The target was a VapC-family toxin of a type II toxin–antitoxin system, from an archaeon of the TACK group; the chain shown may be one domain of it. VapC toxins are typically ribonucleases.

Target sequence: MRLVLDTSFLLELRKGKYSDLLREESVDVGDVGISILSLYELLVGAYYLREKGDYSELLWLDSLLRWVSIYPLDEEGIRLAAQLKANSMRRGDVYPDMDLLIATSVRPSKILTCDEDHERMRDELREHGIEVVMCGKGHRGKRDA

The binder was a 78-residue helical miniprotein.

Starting binder sequence: GIDRAGARRILAAFEAVGDDAPEAEQREVKRQFRDFLRREAARTSDPEDRAYYRSLADHVDGYSIRELGIIVLLRFLS

This is the structural model for those sequences.
């Protein structure tokens, strides 16, 4: 079982949110990492700043990669994403490509995400060994107070 | 603001120790981070940051070194 940290979760963790969720969902996982597509998203921002002479994000990202694994795309993940995309189109409730490809990059997996588009995919992803864990106060599926 | 030099020293300590190190070594670097968090809580004027630093300090021992390294990079060095 591998834990995938979505970019949306990383951004909230930077704000000082959800460190307890990271701890809780990391219990009994074999590895923690990010999709290569999440790396792409982070690199876009880092290179944008570098072109303005600000290297801080690129240096920070290099440091992050010593603490997380990078999960590549593979043919099985792409075929699953394509299948789920086509199903969503048939329903008229189209899944965004980036979120879908991130979610299908690793199986079996848990995905820590704050992105509601991943929540929309939850039931279909679960059928394929991918558990979506949504950001929220307290624990997934529990209400506050 | 945040003591970035202190945060970098904490990260280097976590990198040197890691989760495979003897338990006593792990506890020592976690103690250093707990002390750092309590200092930052005392220094900040933001009540949400203060509450976060205090809560994280109280629970540091329940995290792995990997998780703490991720948190330091994302929250204190980004």
């Amino acid at each position: 079982m591998r834990l995938v940290l979505d970019t949306s979760f990383l951004l909230e963790l930077r704000k000082g949110k959800y460190s307890d969720l990271l701890r809780e969902e990391s219990v009994d996982v074999g590895d923690v990492g990010i999709s290569i597509l999440s790396l792409y998203e982070l690199l876009v921002g880092a290179y944008y700043l570098r072109e303005k002479g600000d290297y801080s994000e690129l240096l920070w990202l290099d440091s992050l990669l010593r603490w997380v694994s990078i999960y590549p795309l593979d043919e099985e993940g792409i075929r699953l994403a394509a299948q789920l995309k086509a199903n969503s189109m048939r329903r008229g409730d189209v899944y965004p490509d980036m979120d879908l490809l991130i979610a299908t990059s690793v199986r079996p997996s848990k995905i820590l995400t704050c992105d509601e588009d991943h929540e929309r995919m939850r039931d279909e992803l679960r059928e394929h060994g991918i558990e979506v864990v949504m950001c929220g106060k307290g624990h997934r599926g529990k209400r506050d107070a | 603001g945040i003591d970035r030099a202190g945060a970098r020293r904490i990260l280097a300590a976590f990198e040197a120790v890691g989760d495979d190190a003897p338990e006593a070594e792990q506890r020592e670097v976690k103690r250093q981070f707990r002390d750092f968090l309590r200092r930052e809580a005392a220094r900040t004027s933001d009540p949400e940051d203060r509450a976060y630093y205090r809560s994280l300090a109280d629970h540091v021992d329940g995290y792995s070194i990997r998780e703490l390294g991720i948190i330091v990079l994302l929250r204190f060095l980004s």

The structures and the outcomes alike were computed, not measured by experiment.

The site combined a greasy surface (L10, L13, L22, W60, L64 and W67 of the target) with basic residues (R14, K15, K17, R23 and R66) and one acidic residue, D31. In the starting model, the binder's helix 1 laid L11, F14 and E15 against target W67, with E15 also salt-bridged to target R66. Helix 4 supplied most of the rest: its R66 paired with target D31, while L73 and L74 packed around target W60. Y52 on helix 3 and Y63 in a loop met the target near G16, S19 and R23.

It seems that S55D, when placed in the starting design, was favorable to predicted binding, and it was carried forward. Position 55, on helix 3, had no steady target contact before or after the swap. Nearby, binder H59 came to pack on target R23, and binder R66 gained a hydrogen bond to the backbone of V32, while L74 lost its packing on L10. The added negative charge may have suited a target surface rich in arginine and lysine, though no direct contact showed this.

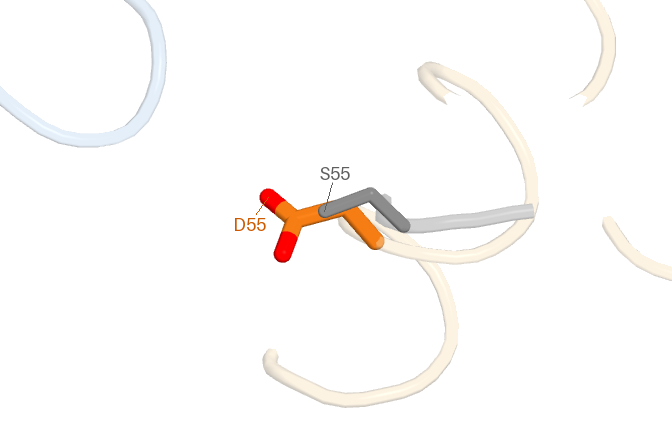
Close-up of S55D, with the old side chain in gray and the new one in orange; target residues are blue in these views, but none lies close enough to be drawn here. In every panel, a dashed line is a polar contact in that particular model; the discussion ignores those that don't recur across predictions.

The predicted affinity of the R66M mutant, set against the working design, came out behind, and the swap was dropped. On helix 4, the binder's R66 had held a salt bridge to target D31, a hydrogen bond to the backbone of V32 and packing on V32. M66 kept only the packing. The likely reason is that methionine has no charge to offer D31.

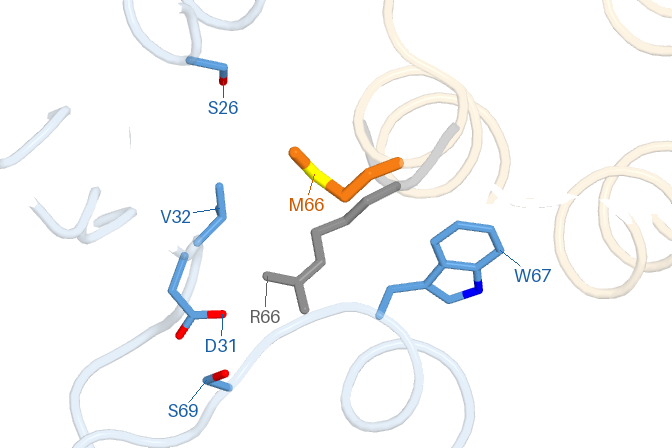
Close-up of R66M beside target residues S26, D31, V32, W67 and S69.

Next, Y52F/H59N/I70V was examined. Predicted binding was greatly diminished by the three swaps together, so the working design stayed as it was. On helix 3, F52 still packed on target G16 and N59 on R23. On helix 4, I70 had packed on V68, whereas V70 only grazed L13, W67 and V68. Binder R66 also lost its packing on V32, and E67 its packing on S26. The smaller valine may have filled its space less well, but the trio does not show which swap did the harm.

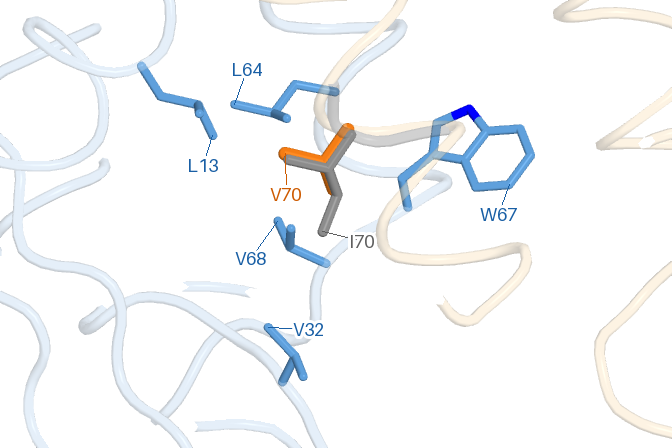
Close-up of I70V from the triple mutant, beside target residues L13, V32, L64, W67 and V68.

The L73W mutant was predicted to engage the target far less strongly than the working design did, and it was set aside. L73, on helix 4, had packed on target S63 and W67, and its backbone had bonded to W60. The model could not place W73 with confidence, so its contacts cannot be read. Tryptophan's much greater bulk was perhaps too large for the space leucine had filled.

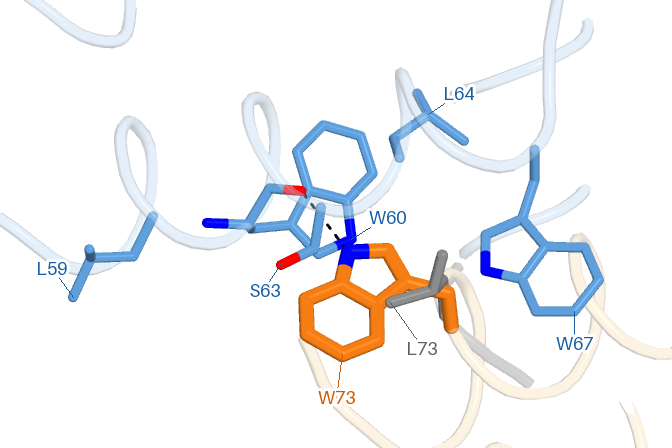
Close-up of L73W beside target residues L59, W60, S63, L64 and W67.

For mutant I10V against the working design, the predicted result was equivalent, and the swap was not adopted. Position 10, on helix 1, had no steady contact with the target as isoleucine or as valine. A small trim to a greasy side chain away from the interface would be expected to matter little.

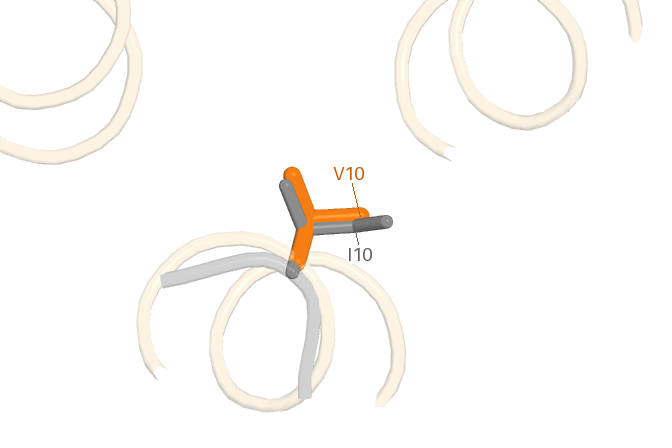
Close-up of I10V, with no target residue close enough to be drawn.

Mutant Y52H behaved as a compromised binder in the prediction and was not kept. Y52, on helix 3, had packed on target G16. H52 kept that packing and added a hydrogen bond to the G16 backbone, while binder R75 came to pack on K15. These gains do not explain the loss. Histidine is smaller and more polar than tyrosine, which may have cost more than the new bond returned.

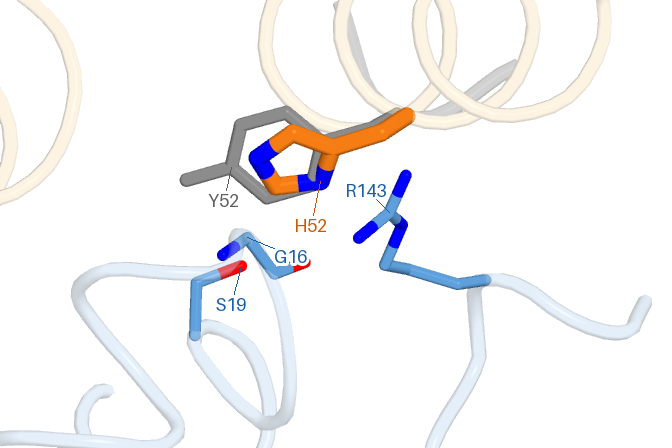
Close-up of Y52H beside target residues G16, S19 and R143.

It seems that L73Q, when placed in the working design, was unfavorable to predicted binding; L73 was retained. Q73 preserved the backbone bond to target W60, and its side chain added another to the W60 backbone. It packed on W60, S63 and L64 but no longer on W67. A polar amide among these largely greasy neighbors was probably a poor trade for leucine, even with the extra bond.

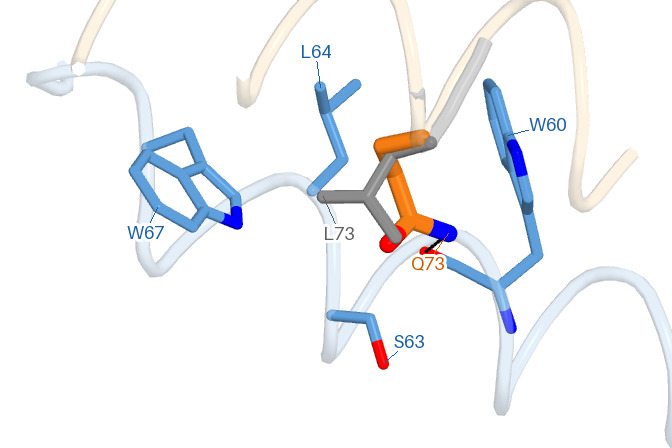
Close-up of L73Q beside target residues W60, S63, L64 and W67.

The predicted affinity of the E15L mutant, set against the working design, came out far behind, and E15 stayed. On helix 1, E15 had combined a salt bridge to the target's R66 with packing on W67. L15 still packed on W67, but it carried no charge to pair with R66, and that lost pairing is the likeliest cause.

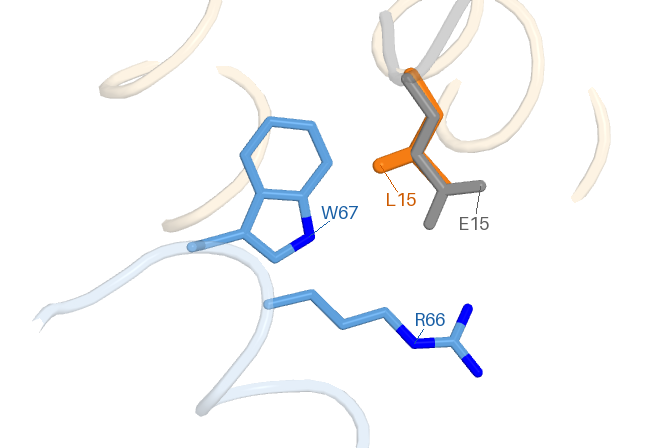
Close-up of E15L beside target residues R66 and W67.

L56S was examined on helix 3. Predicted binding was strongly diminished by it, and the swap was rejected. L56 had only grazed target S19, and S56 had no steady contact at all. Around it, Y52 exchanged its packing on G16 for a hydrogen bond to S19, and Y63 lost its bonds to S19. Binder R66 gained packing on W67, and I70 on V32. The slight contact at position 56 does not account for so large a loss; leucine's greasy bulk may have mattered in some other way.

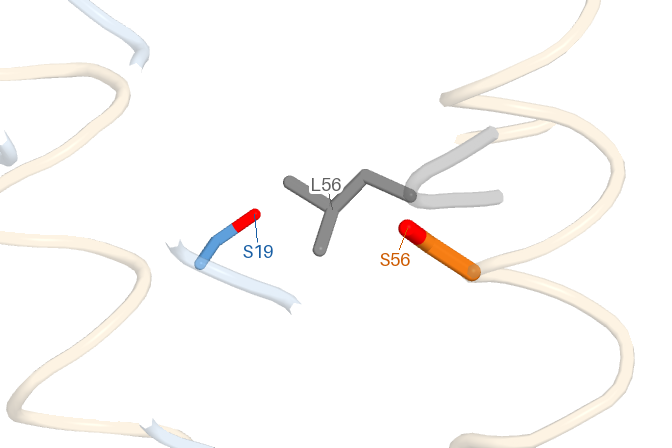
Close-up of L56S beside target residue S19.

The E67L mutant was predicted to engage the target more strongly than the working design did, and it became the new working design. On helix 4, E67 had packed on target L22 and S26 and hydrogen-bonded to S26. L67 gave up that bond and packed on L22 and V32, a greasy side chain against greasy neighbors, which probably suited this patch better than a charge. Binder R66 gained packing on W67 and a hydrogen bond to S69 but lost its packing on V32, and L74 regained L10.

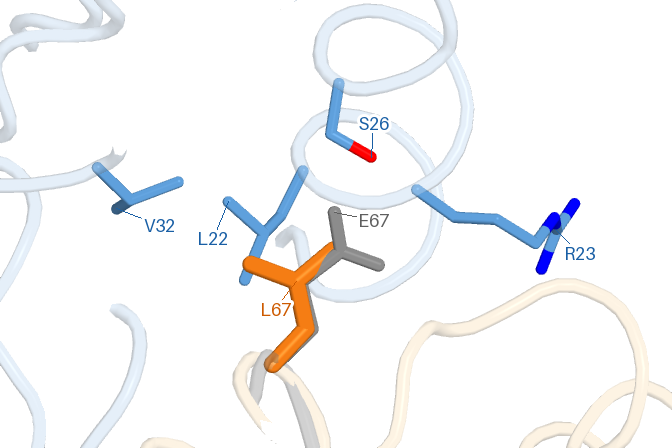
Close-up of E67L beside target residues L22, R23, S26 and V32.

For mutant E15M/Y63V/L74I against the working design, the predicted result was far worse, and none of the swaps was kept. M15 packed on target W67 but lost the salt bridge to the target's R66. In the loop, Y63 had bonded to S19 and R23 and packed on both; V63 only packed on R23. On helix 4, I74 lost L10 and gained L64. D55 gained a salt bridge to R23, without rescuing the mutant. Lost polar and charged contacts are a plausible cause, but the three swaps cannot be separated.

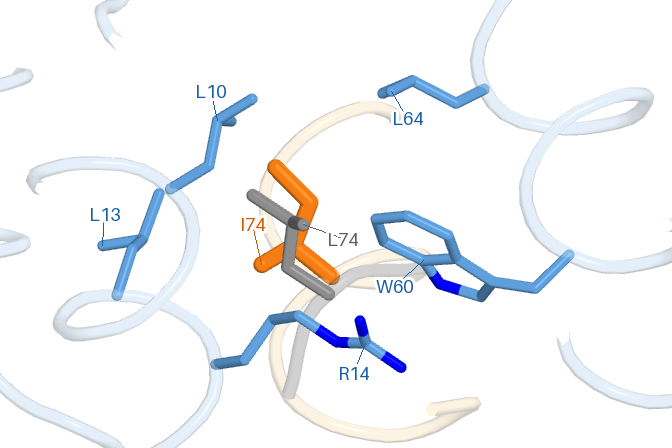
Close-up of L74I from the triple mutant, beside target residues L10, L13, R14, W60 and L64.

Mutant E15L/Y63I/L73F behaved as a severely compromised binder in the prediction, leaving the working design unchanged. It replaced the residue paired with the target's R66, the tyrosine at S19 and R23, and the leucine near W60, S63 and W67. None of the three new side chains could be placed with confidence, so the contacts explain little. E15L alone had already been predicted far worse in the earlier working design, and it may have contributed here.

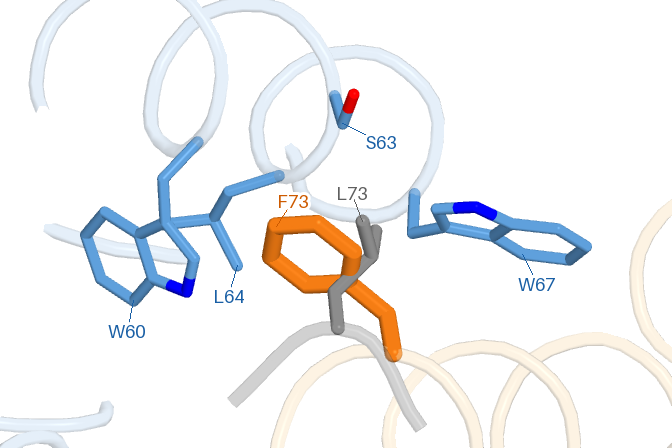
Close-up of L73F from the triple mutant, beside target residues W60, S63, L64 and W67.

It seems that Q26K, when placed in the working design, was inconsequential for predicted binding, and it was not adopted at this point. Position 26, on helix 2, made no steady target contact with either side chain. The new positive charge was probably too remote from the interface to matter.

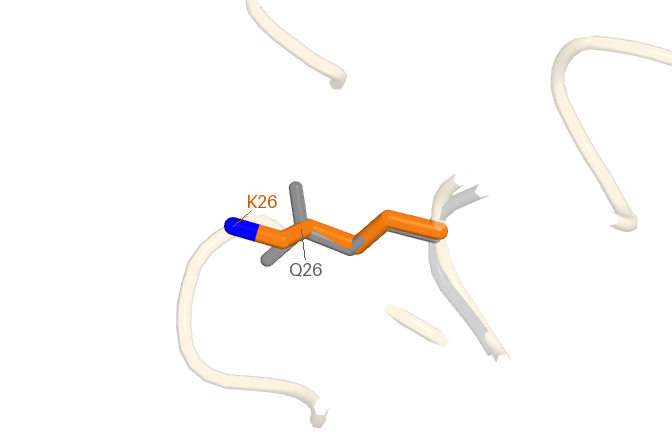
Close-up of Q26K, with no target residue close enough to be drawn.

The predicted affinity of the I10V mutant, now tested in the working design carrying L67, came out even, and I10 was retained. Neither side chain touched the target steadily, which again fits a minor change in size away from the interface.

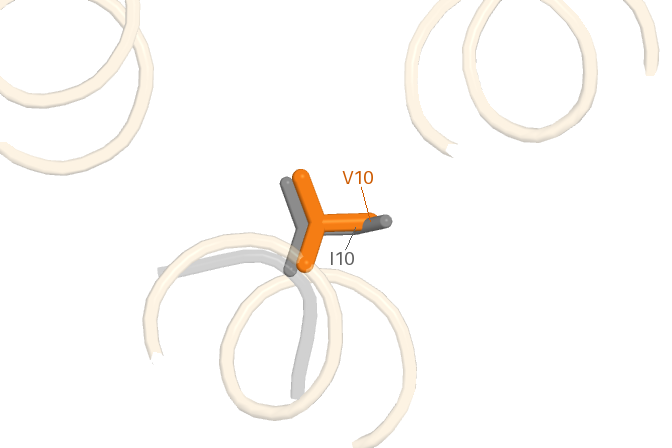
Close-up of I10V in the later working design, with no target residue close enough to be drawn.

L56N was examined at the helix 3 position tried earlier with serine. Predicted binding was diminished by it, and L56 stayed. Where leucine had only grazed target S19, N56 formed a hydrogen bond to it. That bond evidently did not compensate in the model; as with serine, the loss of a greasy side chain is a possible cause.

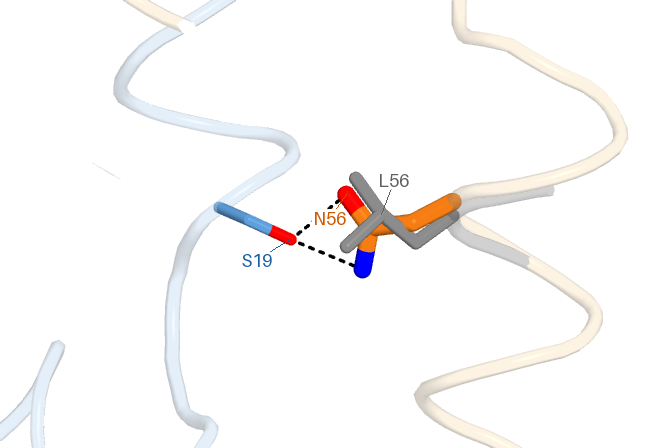
Close-up of L56N beside target residue S19.

The L74P mutant was predicted to engage the target far less strongly than the working design did, and it was discarded. L74 had packed on target L10, L13, R14 and W60; P74 kept only R14. Y52 lost G16 and S19, H59 lost R23, and binder R75 came close to the like charge of target R143. Proline is a smaller side chain that also tends to disrupt helices, which probably explains much of the damage.

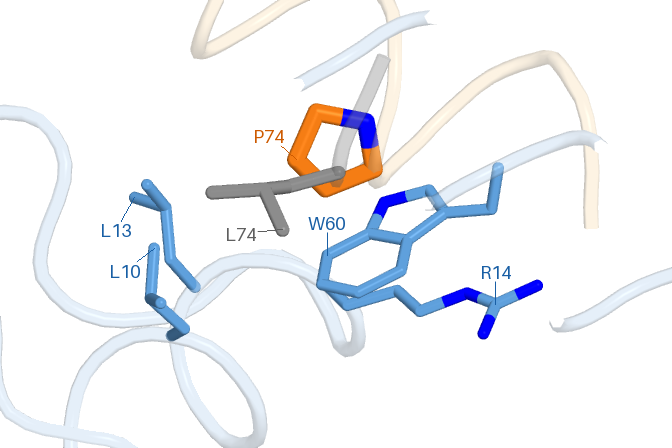
Close-up of L74P beside target residues L10, L13, R14 and W60.

For mutant Q26K/H59N/V72A against the working design, the predicted result was better, and all three swaps were carried forward. Positions 26 and 72 had no steady target contact before or after, and N59 lost the packing of H59 on target R23. Y52 gained K17, Y63 a bond to the D20 backbone, and I71 packing on S19; L73 lost its backbone bond to W60 and its packing on W67. The contacts do not settle the cause. Q26K alone had been neutral in this same background, so the gain probably involved H59N, V72A or the combination.

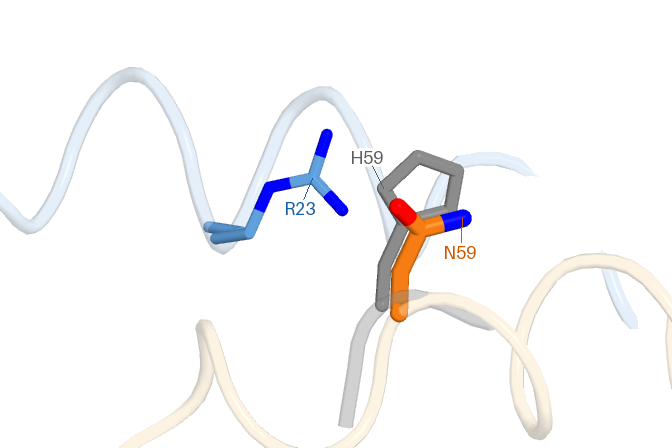
Close-up of H59N from the triple mutant, beside target residue R23.

Mutant G69I/I70V/L73F behaved as a severely compromised binder in the prediction, and the working design was left alone. All three positions lie on helix 4. I69 packed on target W67, which G69 had only grazed; V70 merely grazed L64, W67 and V68, where I70 had packed on V68; and F73 packed on W60, S63, L64 and W67. Elsewhere, F14 lost W67 and L67 lost S26. More contact at two positions did not help, perhaps because the added bulk crowded the site, but no single swap can be blamed.

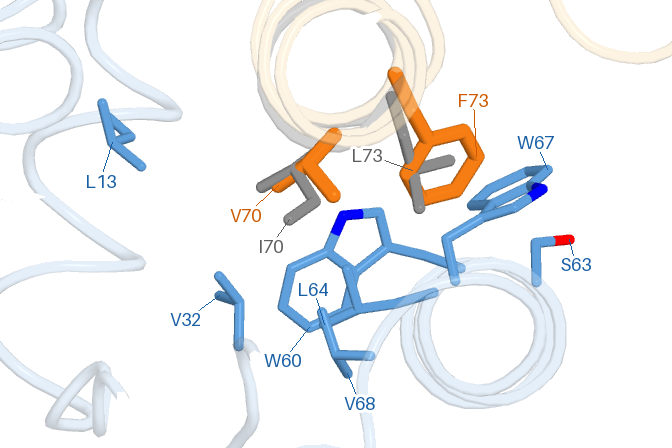
Close-up of L73F and I70V from the triple mutant, beside target residues L13, V32, W60, S63, L64, W67 and V68.

It seems that G62S, when placed in the working design, was inconsequential for predicted binding, and it was not adopted. On helix 3, G62 had only grazed target R23, while S62 formed a hydrogen bond to it. One added polar contact to an arginine was apparently worth little here.

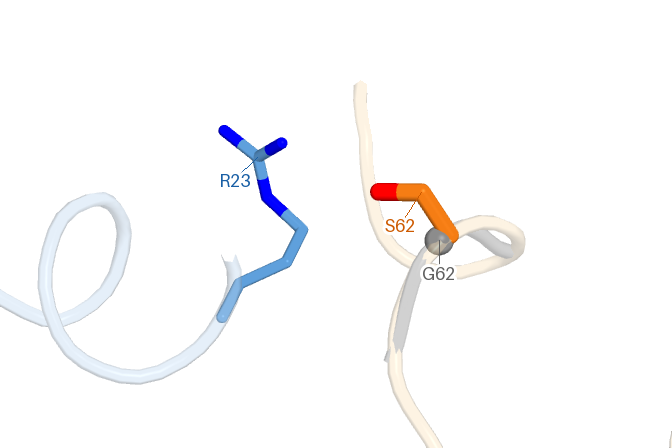
Close-up of G62S beside target residue R23.

The best design overall was therefore the one carrying Q26K, S55D, H59N, E67L and V72A, predicted to bind far better than the start.

Final binder sequence: GIDRAGARRILAAFEAVGDDAPEAEKREVKRQFRDFLRREAARTSDPEDRAYYRDLADNVDGYSIRLLGIIALLRFLS

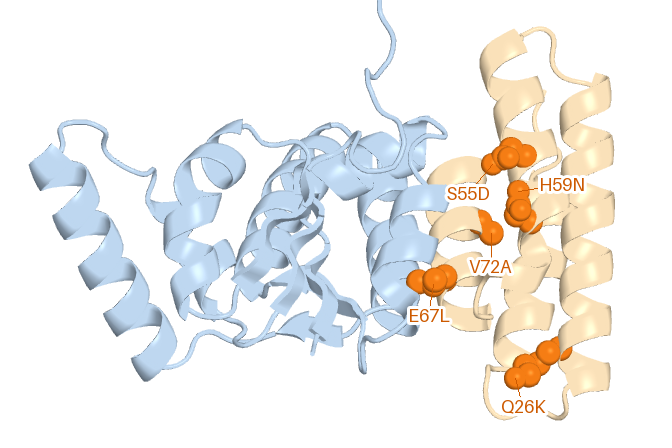
The whole final complex, with the target in pale blue, the binder in pale orange and the side chains that differ from the start as orange spheres.

Taken together, the predictions favor a binder that meets this target with both grease and charge. Position 15 favored an acid that can pair with the target's R66 while lying on W67; leucine there was costly. Position 66 favored arginine, facing D31. Positions 73 and 74 favored leucine around W60, S63 and L64: tryptophan and glutamine fared worse at 73, as did proline at 74, while phenylalanine at 73 and isoleucine at 74 appeared only in failed combinations. Position 67 favored leucine over glutamate beside L22.

On helix 3, tyrosine was preferred to histidine at 52, and leucine to serine or asparagine at 56, although its contact was slight. Aspartate at 55 helped without touching the target steadily. Y63 and I70 also look worth keeping, but they were replaced only alongside other swaps. The benefit of N59 and A72 likewise cannot be divided between them. Positions 10, 26 and 62 tolerated the single swaps tried.

The predictions advise against removing the charges that face R66 and D31 of the target, putting polar or oversized side chains at 73, or placing proline in helix 4. They also caution against counting a new hydrogen bond as a gain in itself: several mutants formed one and were still predicted to bind no better, or worse.